# Substitutions in a minibinder against immunity protein 42

The target is immunity protein 42 of a polymorphic toxin system from Pseudomonadota.

Target sequence: MDFGDRTRFGITLELDANYGGPRLFGRFCYWMEGNVVGNYDDVTSLADLVVNMKYIIGDRGKRLCPALLDMPPAEAFRIISEALDGTSDEILQYVAEGFMPARFDICIPVDVFDCWRIFLVEGTREARLFFFNLDVSQLSTMTLAAGEADEVFGAAYSHLDNLYESVVVGVQGSASDAKI

Starting minibinder: MKTEKEVFLEWKGDAIQSFILHSAFFIQDYLNSEDKSEEALKALVDIITKKLGRLQKAIKIRQRGLDRL

All structures and outcomes described here are computational predictions, not measurements.

## Trial 1

Changing binder Arg64 to Lys and Leu66 to Phe ranks worse than the starting design, which remains the reference. In helix 2, Lys64 still lies against target Gly86 but loses arginine's hydrogen bond to the Leu84 backbone. Phe66 makes fuller contact with target Met100, while binder Glu4 loses its own. The missing hydrogen bond may outweigh the new packing.

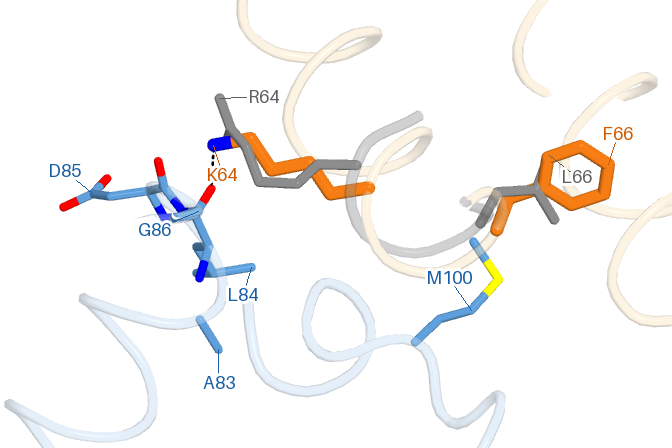
Arg64 to Lys and Leu66 to Phe near target Leu84, Gly86 and Met100, with old side chains gray, new ones orange and target residues blue. Only one of the repeated predictions is pictured each time, with dashes for its possible hydrogen bonds; some don't hold up in repeat predictions, and the text doesn't count them.

## Trial 2

Asp14 to Ala with Ser18 to Asn ranks better and becomes the reference. In helix 1, Ala14 gives up a salt bridge to target Lys54 and a hydrogen bond to Tyr55. Asn18 keeps serine's hydrogen bond to target Asp48 and also reaches Val51. Elsewhere, binder Trp11 and His22 lose hydrogen bonds, but Arg62 settles against target Tyr55 and Ala102. The added packing may more than repay the polar losses.

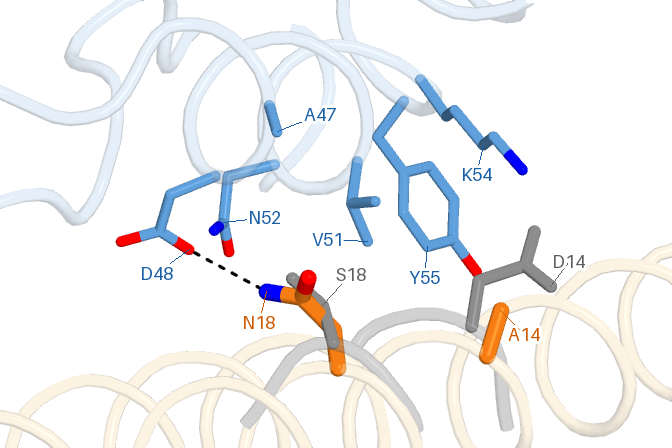
Asp14 to Ala and Ser18 to Asn near target Asp48, Val51, Lys54 and Tyr55.

## Trial 3

The calculation strongly disfavors Lys57 to Asp with Arg62 to Phe. Asp57 might be expected to relieve repulsion from target Arg117, while Phe62 replaces the arginine lying on target Tyr55 and Ala102. The binder cannot be placed reliably, however, so the new contacts are unknown.

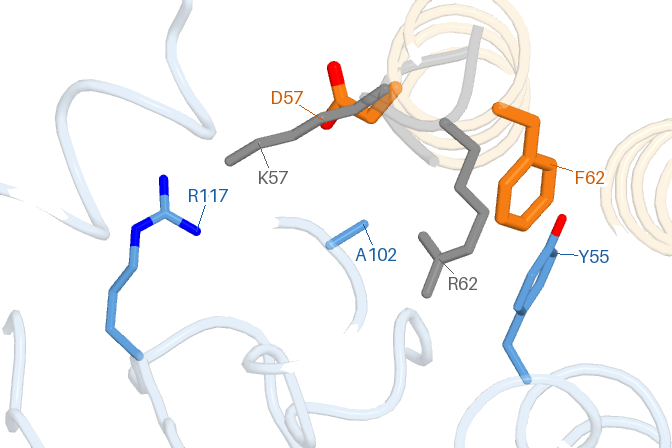
Lys57 to Asp and Arg62 to Phe, overlaid on the reference pose, near target Tyr55, Ala102 and Arg117.

## Trial 4

Arg62 to Met with Arg64 to Ala is far inferior by the score. No dependable binding mode emerges. Helix 2 loses positive charge and the side chain that bonds to the target Leu84 backbone, and either substitution could be responsible.

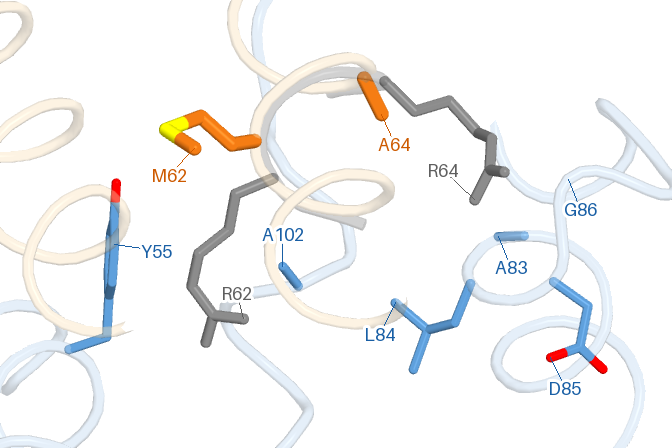
Arg62 to Met and Arg64 to Ala, overlaid on the reference pose, near target Tyr55, Leu84 and Ala102.

## Trial 5

Pairing Leu66 to Phe with Arg68 to Ile ranks worse. Phe66 rests on target Met100, as leucine does in the reference, but Ile68 cannot keep the salt bridge to target Asp89. That loss is a plausible cause, although Phe66, also present in trial 1, may contribute.

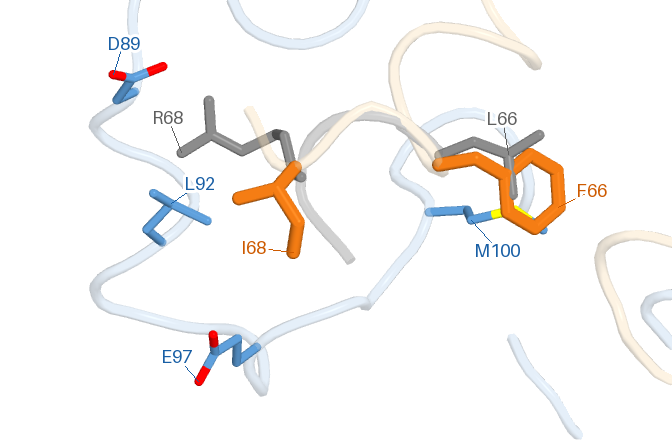
Leu66 to Phe and Arg68 to Ile near target Asp89 and Met100.

## Trial 6

A variant carrying Arg62 to Tyr and Arg64 to His ranks far worse. Its position on the target is uncertain. The rings may be poor stand-ins for the flexible, charged arginines that reach target Tyr55, Ala102 and the Leu84 backbone.

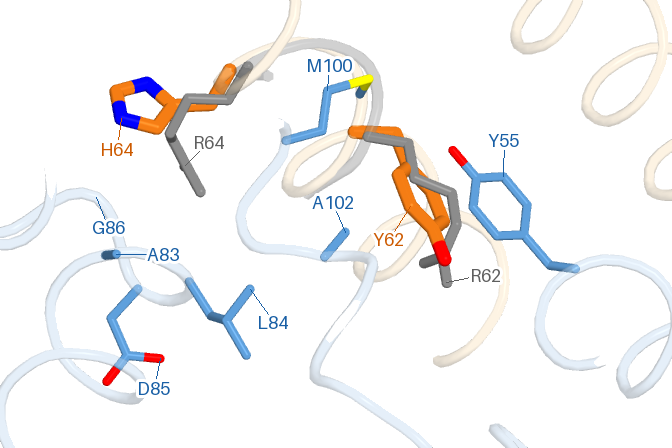
Arg62 to Tyr and Arg64 to His near target Tyr55, Leu84 and Ala102.

## Trial 7

Phe25 to Tyr with Ile47 to Lys is favored by the calculation, and both pass into the reference. Tyr25 in helix 1 lies against target Arg23 as phenylalanine does, and position 47 in helix 2 has no lasting target contact with either side chain. These contacts do not explain the gain.

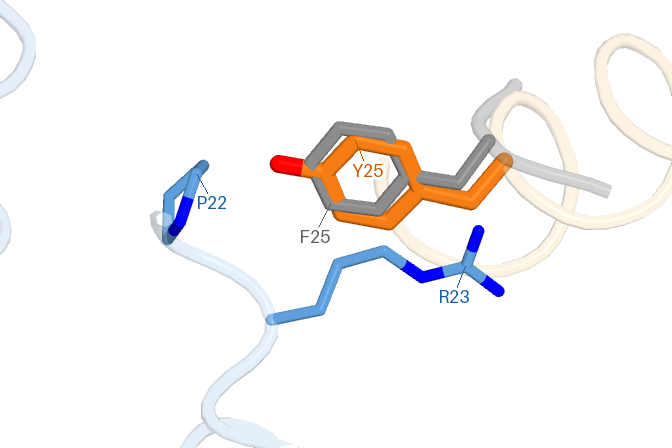
Phe25 to Tyr beside target Pro22 and Arg23.

## Trial 8

Ala15 to Gly with Arg62 to Phe is strongly disfavored. The model finds no reliable arrangement for the complex. In the current reference, Arg62 adds to its packing a salt bridge with target Asp59 and a hydrogen bond to the Ala102 backbone, neither available to a phenyl ring. Ala15 only grazes target Val51, but glycine could also loosen helix 1.

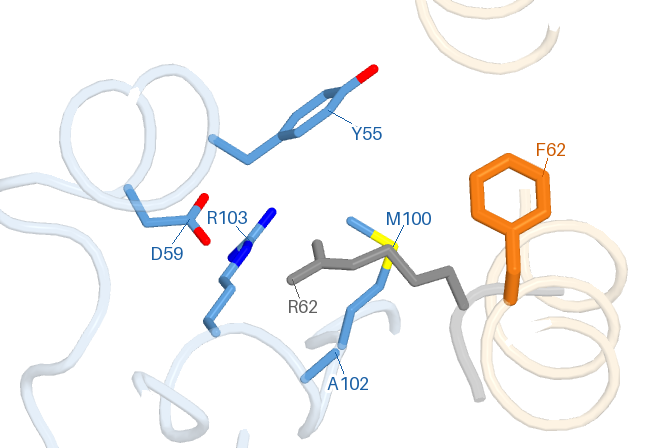
Arg62 to Phe near target Tyr55, Asp59 and Ala102.

## Trial 9

With Ala14 to Glu and Asp29 to Gln, the design ranks about the same, and the reference stands. Glu14 meets target Val51 and restores the links to Lys54 and Tyr55. Gln29 loses the salt bridge to target Arg23, and binder Arg62 loses that to target Asp59. Gains and losses may cancel.

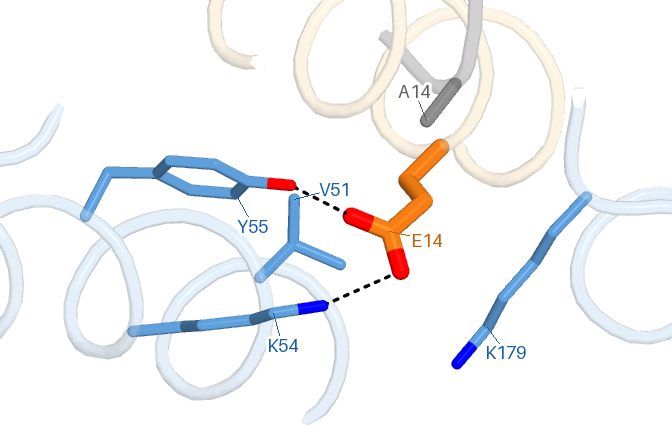
Ala14 to Glu near target Val51, Lys54 and Tyr55.

## Trial 10

Substituting Arg54 to His and Arg62 to Ile gives a far inferior design by the score. Its placement is too uncertain to assign contacts. In the reference, Arg54 of helix 2 stretches along target Pro109, Val110 and Asp111 and pairs with Asp114. Histidine probably lacks the reach and charge for this, and Ile62 cannot supply arginine's polar bonds.

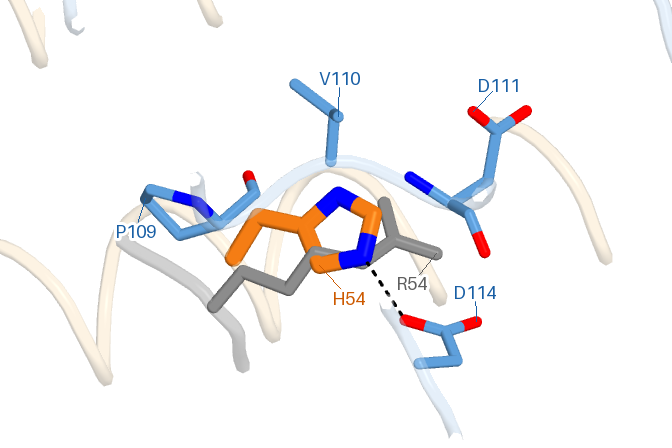
Arg54 to His near target Pro109, Val110, Asp111 and Asp114.

## Trial 11

Glu4 to Leu with Asp29 to Ser leaves the ranking essentially unchanged and is not carried forward. Leu4 in helix 1 trades a salt bridge with target Arg103 for nonpolar contact with Met100, and Ser29 lets go of target Arg23. Both bridges appear dispensable, though new packing of binder Trp11 and Ala14 on target Val51 may compensate.

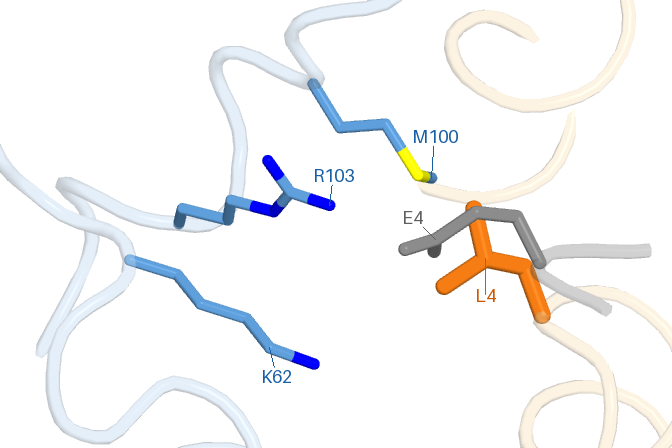
Glu4 to Leu near target Met100 and Arg103.

## Trial 12

The calculation disfavors Asn18 to Ser with Tyr25 to Asp. The shorter Ser18 still bonds to target Asp48 but no longer reaches Val51. Asp25 stays against target Arg23 and gains a salt bridge with it, while binder Arg68 loses its bridge to target Asp89. The result fits a benefit from Asn18 packing, an aromatic residue at 25, or both.

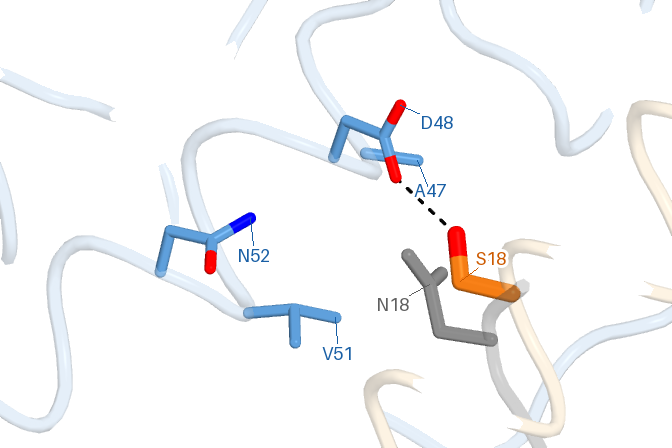
Asn18 to Ser near target Asp48 and Val51.

## Trial 13

Phe26 to Leu with Arg64 to Leu ranks worse. Position 26 in helix 1 loses only a marginal contact with target Arg23, although binder Asp29 also loses its salt bridge there. Leu64 merely brushes target Ala83 and Gly86 and cannot bond to the Leu84 backbone. As in trial 1, that hydrogen bond seems to matter.

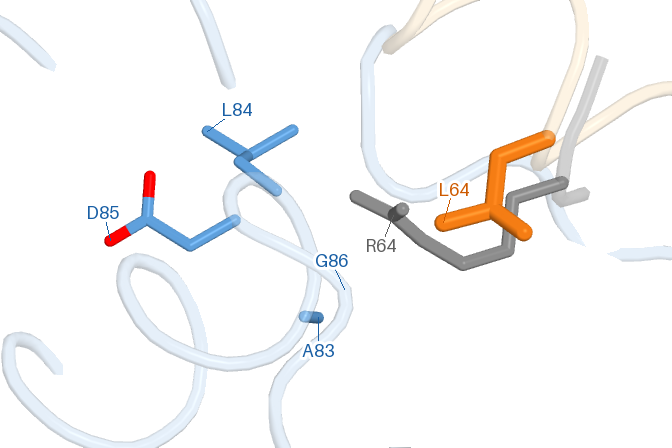
Arg64 to Leu near target Ala83, Leu84 and Gly86.

## Trial 14

Combining Ala15 to Trp with Arg62 to Ile ranks far worse. No trustworthy complex is predicted. Tryptophan might crowd target Val51, but the substitution shared with trial 10 points to the loss of Arg62 beside target Asp59.

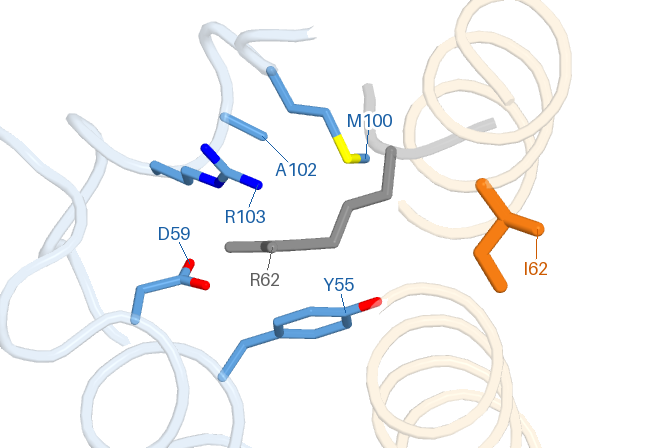
Arg62 to Ile, overlaid on the reference pose, near target Tyr55, Asp59 and Ala102.

## Trial 15

Ala14 to Asn with Arg62 to Leu is heavily disfavored. The binding geometry is again unresolved. Because position 14 accommodates Asp, Ala and Glu, the likelier cause is Leu62, which offers target Asp59 and the Ala102 backbone no polar partner.

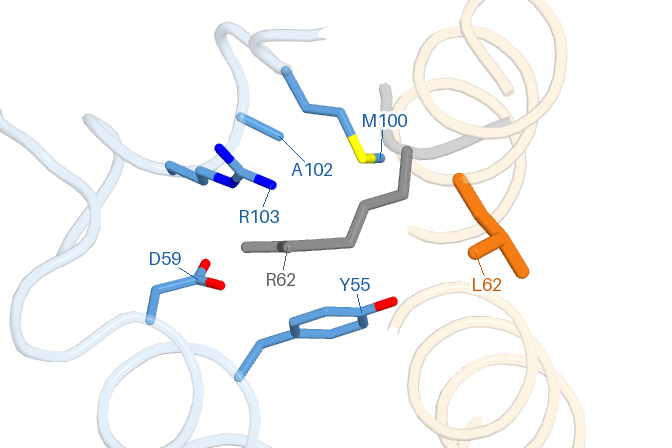
Arg62 to Leu, overlaid on the reference pose, near target Tyr55, Asp59 and Ala102.

## Trial 16

Arg54 to Met with Arg62 to Lys is inferior by the score. Met54 still covers target Pro109 and Val110 but loses Asp111 and Asp114. Binder Lys62 retains only the contact with target Tyr55. The penalty is milder than with other replacements of Arg62, suggesting that positive charge there helps hold the binder in place.

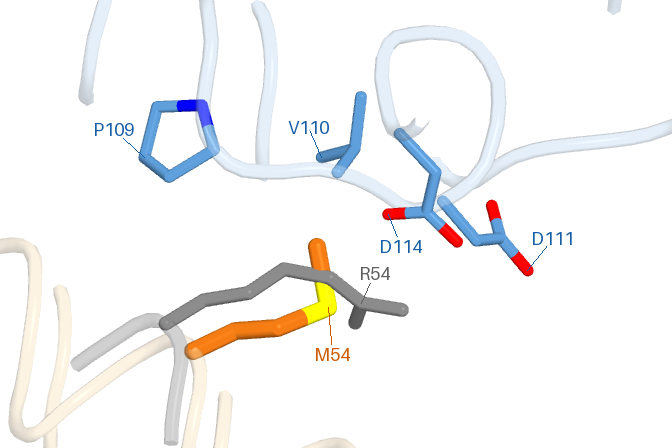
Arg54 to Met near target Pro109, Val110, Asp111 and Asp114.

## Final design and target preferences

The best design comes from trial 7 and carries Asp14 to Ala, Ser18 to Asn, Phe25 to Tyr and Ile47 to Lys. It ranks far better than the start, with a confidently predicted interface.

Final sequence: MKTEKEVFLEWKGAAIQNFILHSAYFIQDYLNSEDKSEEALKALVDKITKKLGRLQKAIKIRQRGLDRL

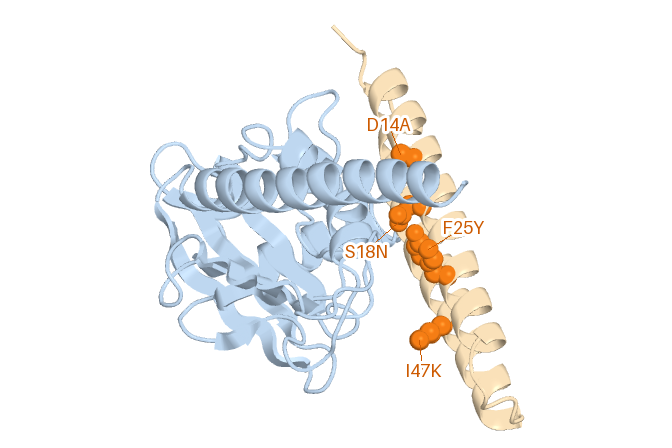
The final complex, with the target pale blue, the binder pale orange and side chains that differ from the start as orange spheres.

The predictions favor arginines along binder helix 2, where long side chains can both pack and reach acids or backbone oxygens. The evidence is strongest for Arg62, facing target Tyr55, Asp59 and Ala102. It also supports Arg54 at target Asp114, Arg64 at the target Leu84 backbone and Arg68 at target Asp89. Since substitutions come in pairs, each assignment is an inference.

On helix 1, the predictions favor Asn18 against target Asp48 and Val51, together with Ala14, and Tyr25 against target Arg23. Binder Val7 and Trp11 on target Tyr55, His22 and Lys51 at target Asp48, and Ile61 on target Leu84 and Ala102 also line the interface but are untested. Acids at binder positions 4, 14 and 29 appear optional. The calculation disfavors variants that drop the packing at 18 along with the ring at 25, those that replace the interface arginines and, above all, those with an uncharged residue at 62.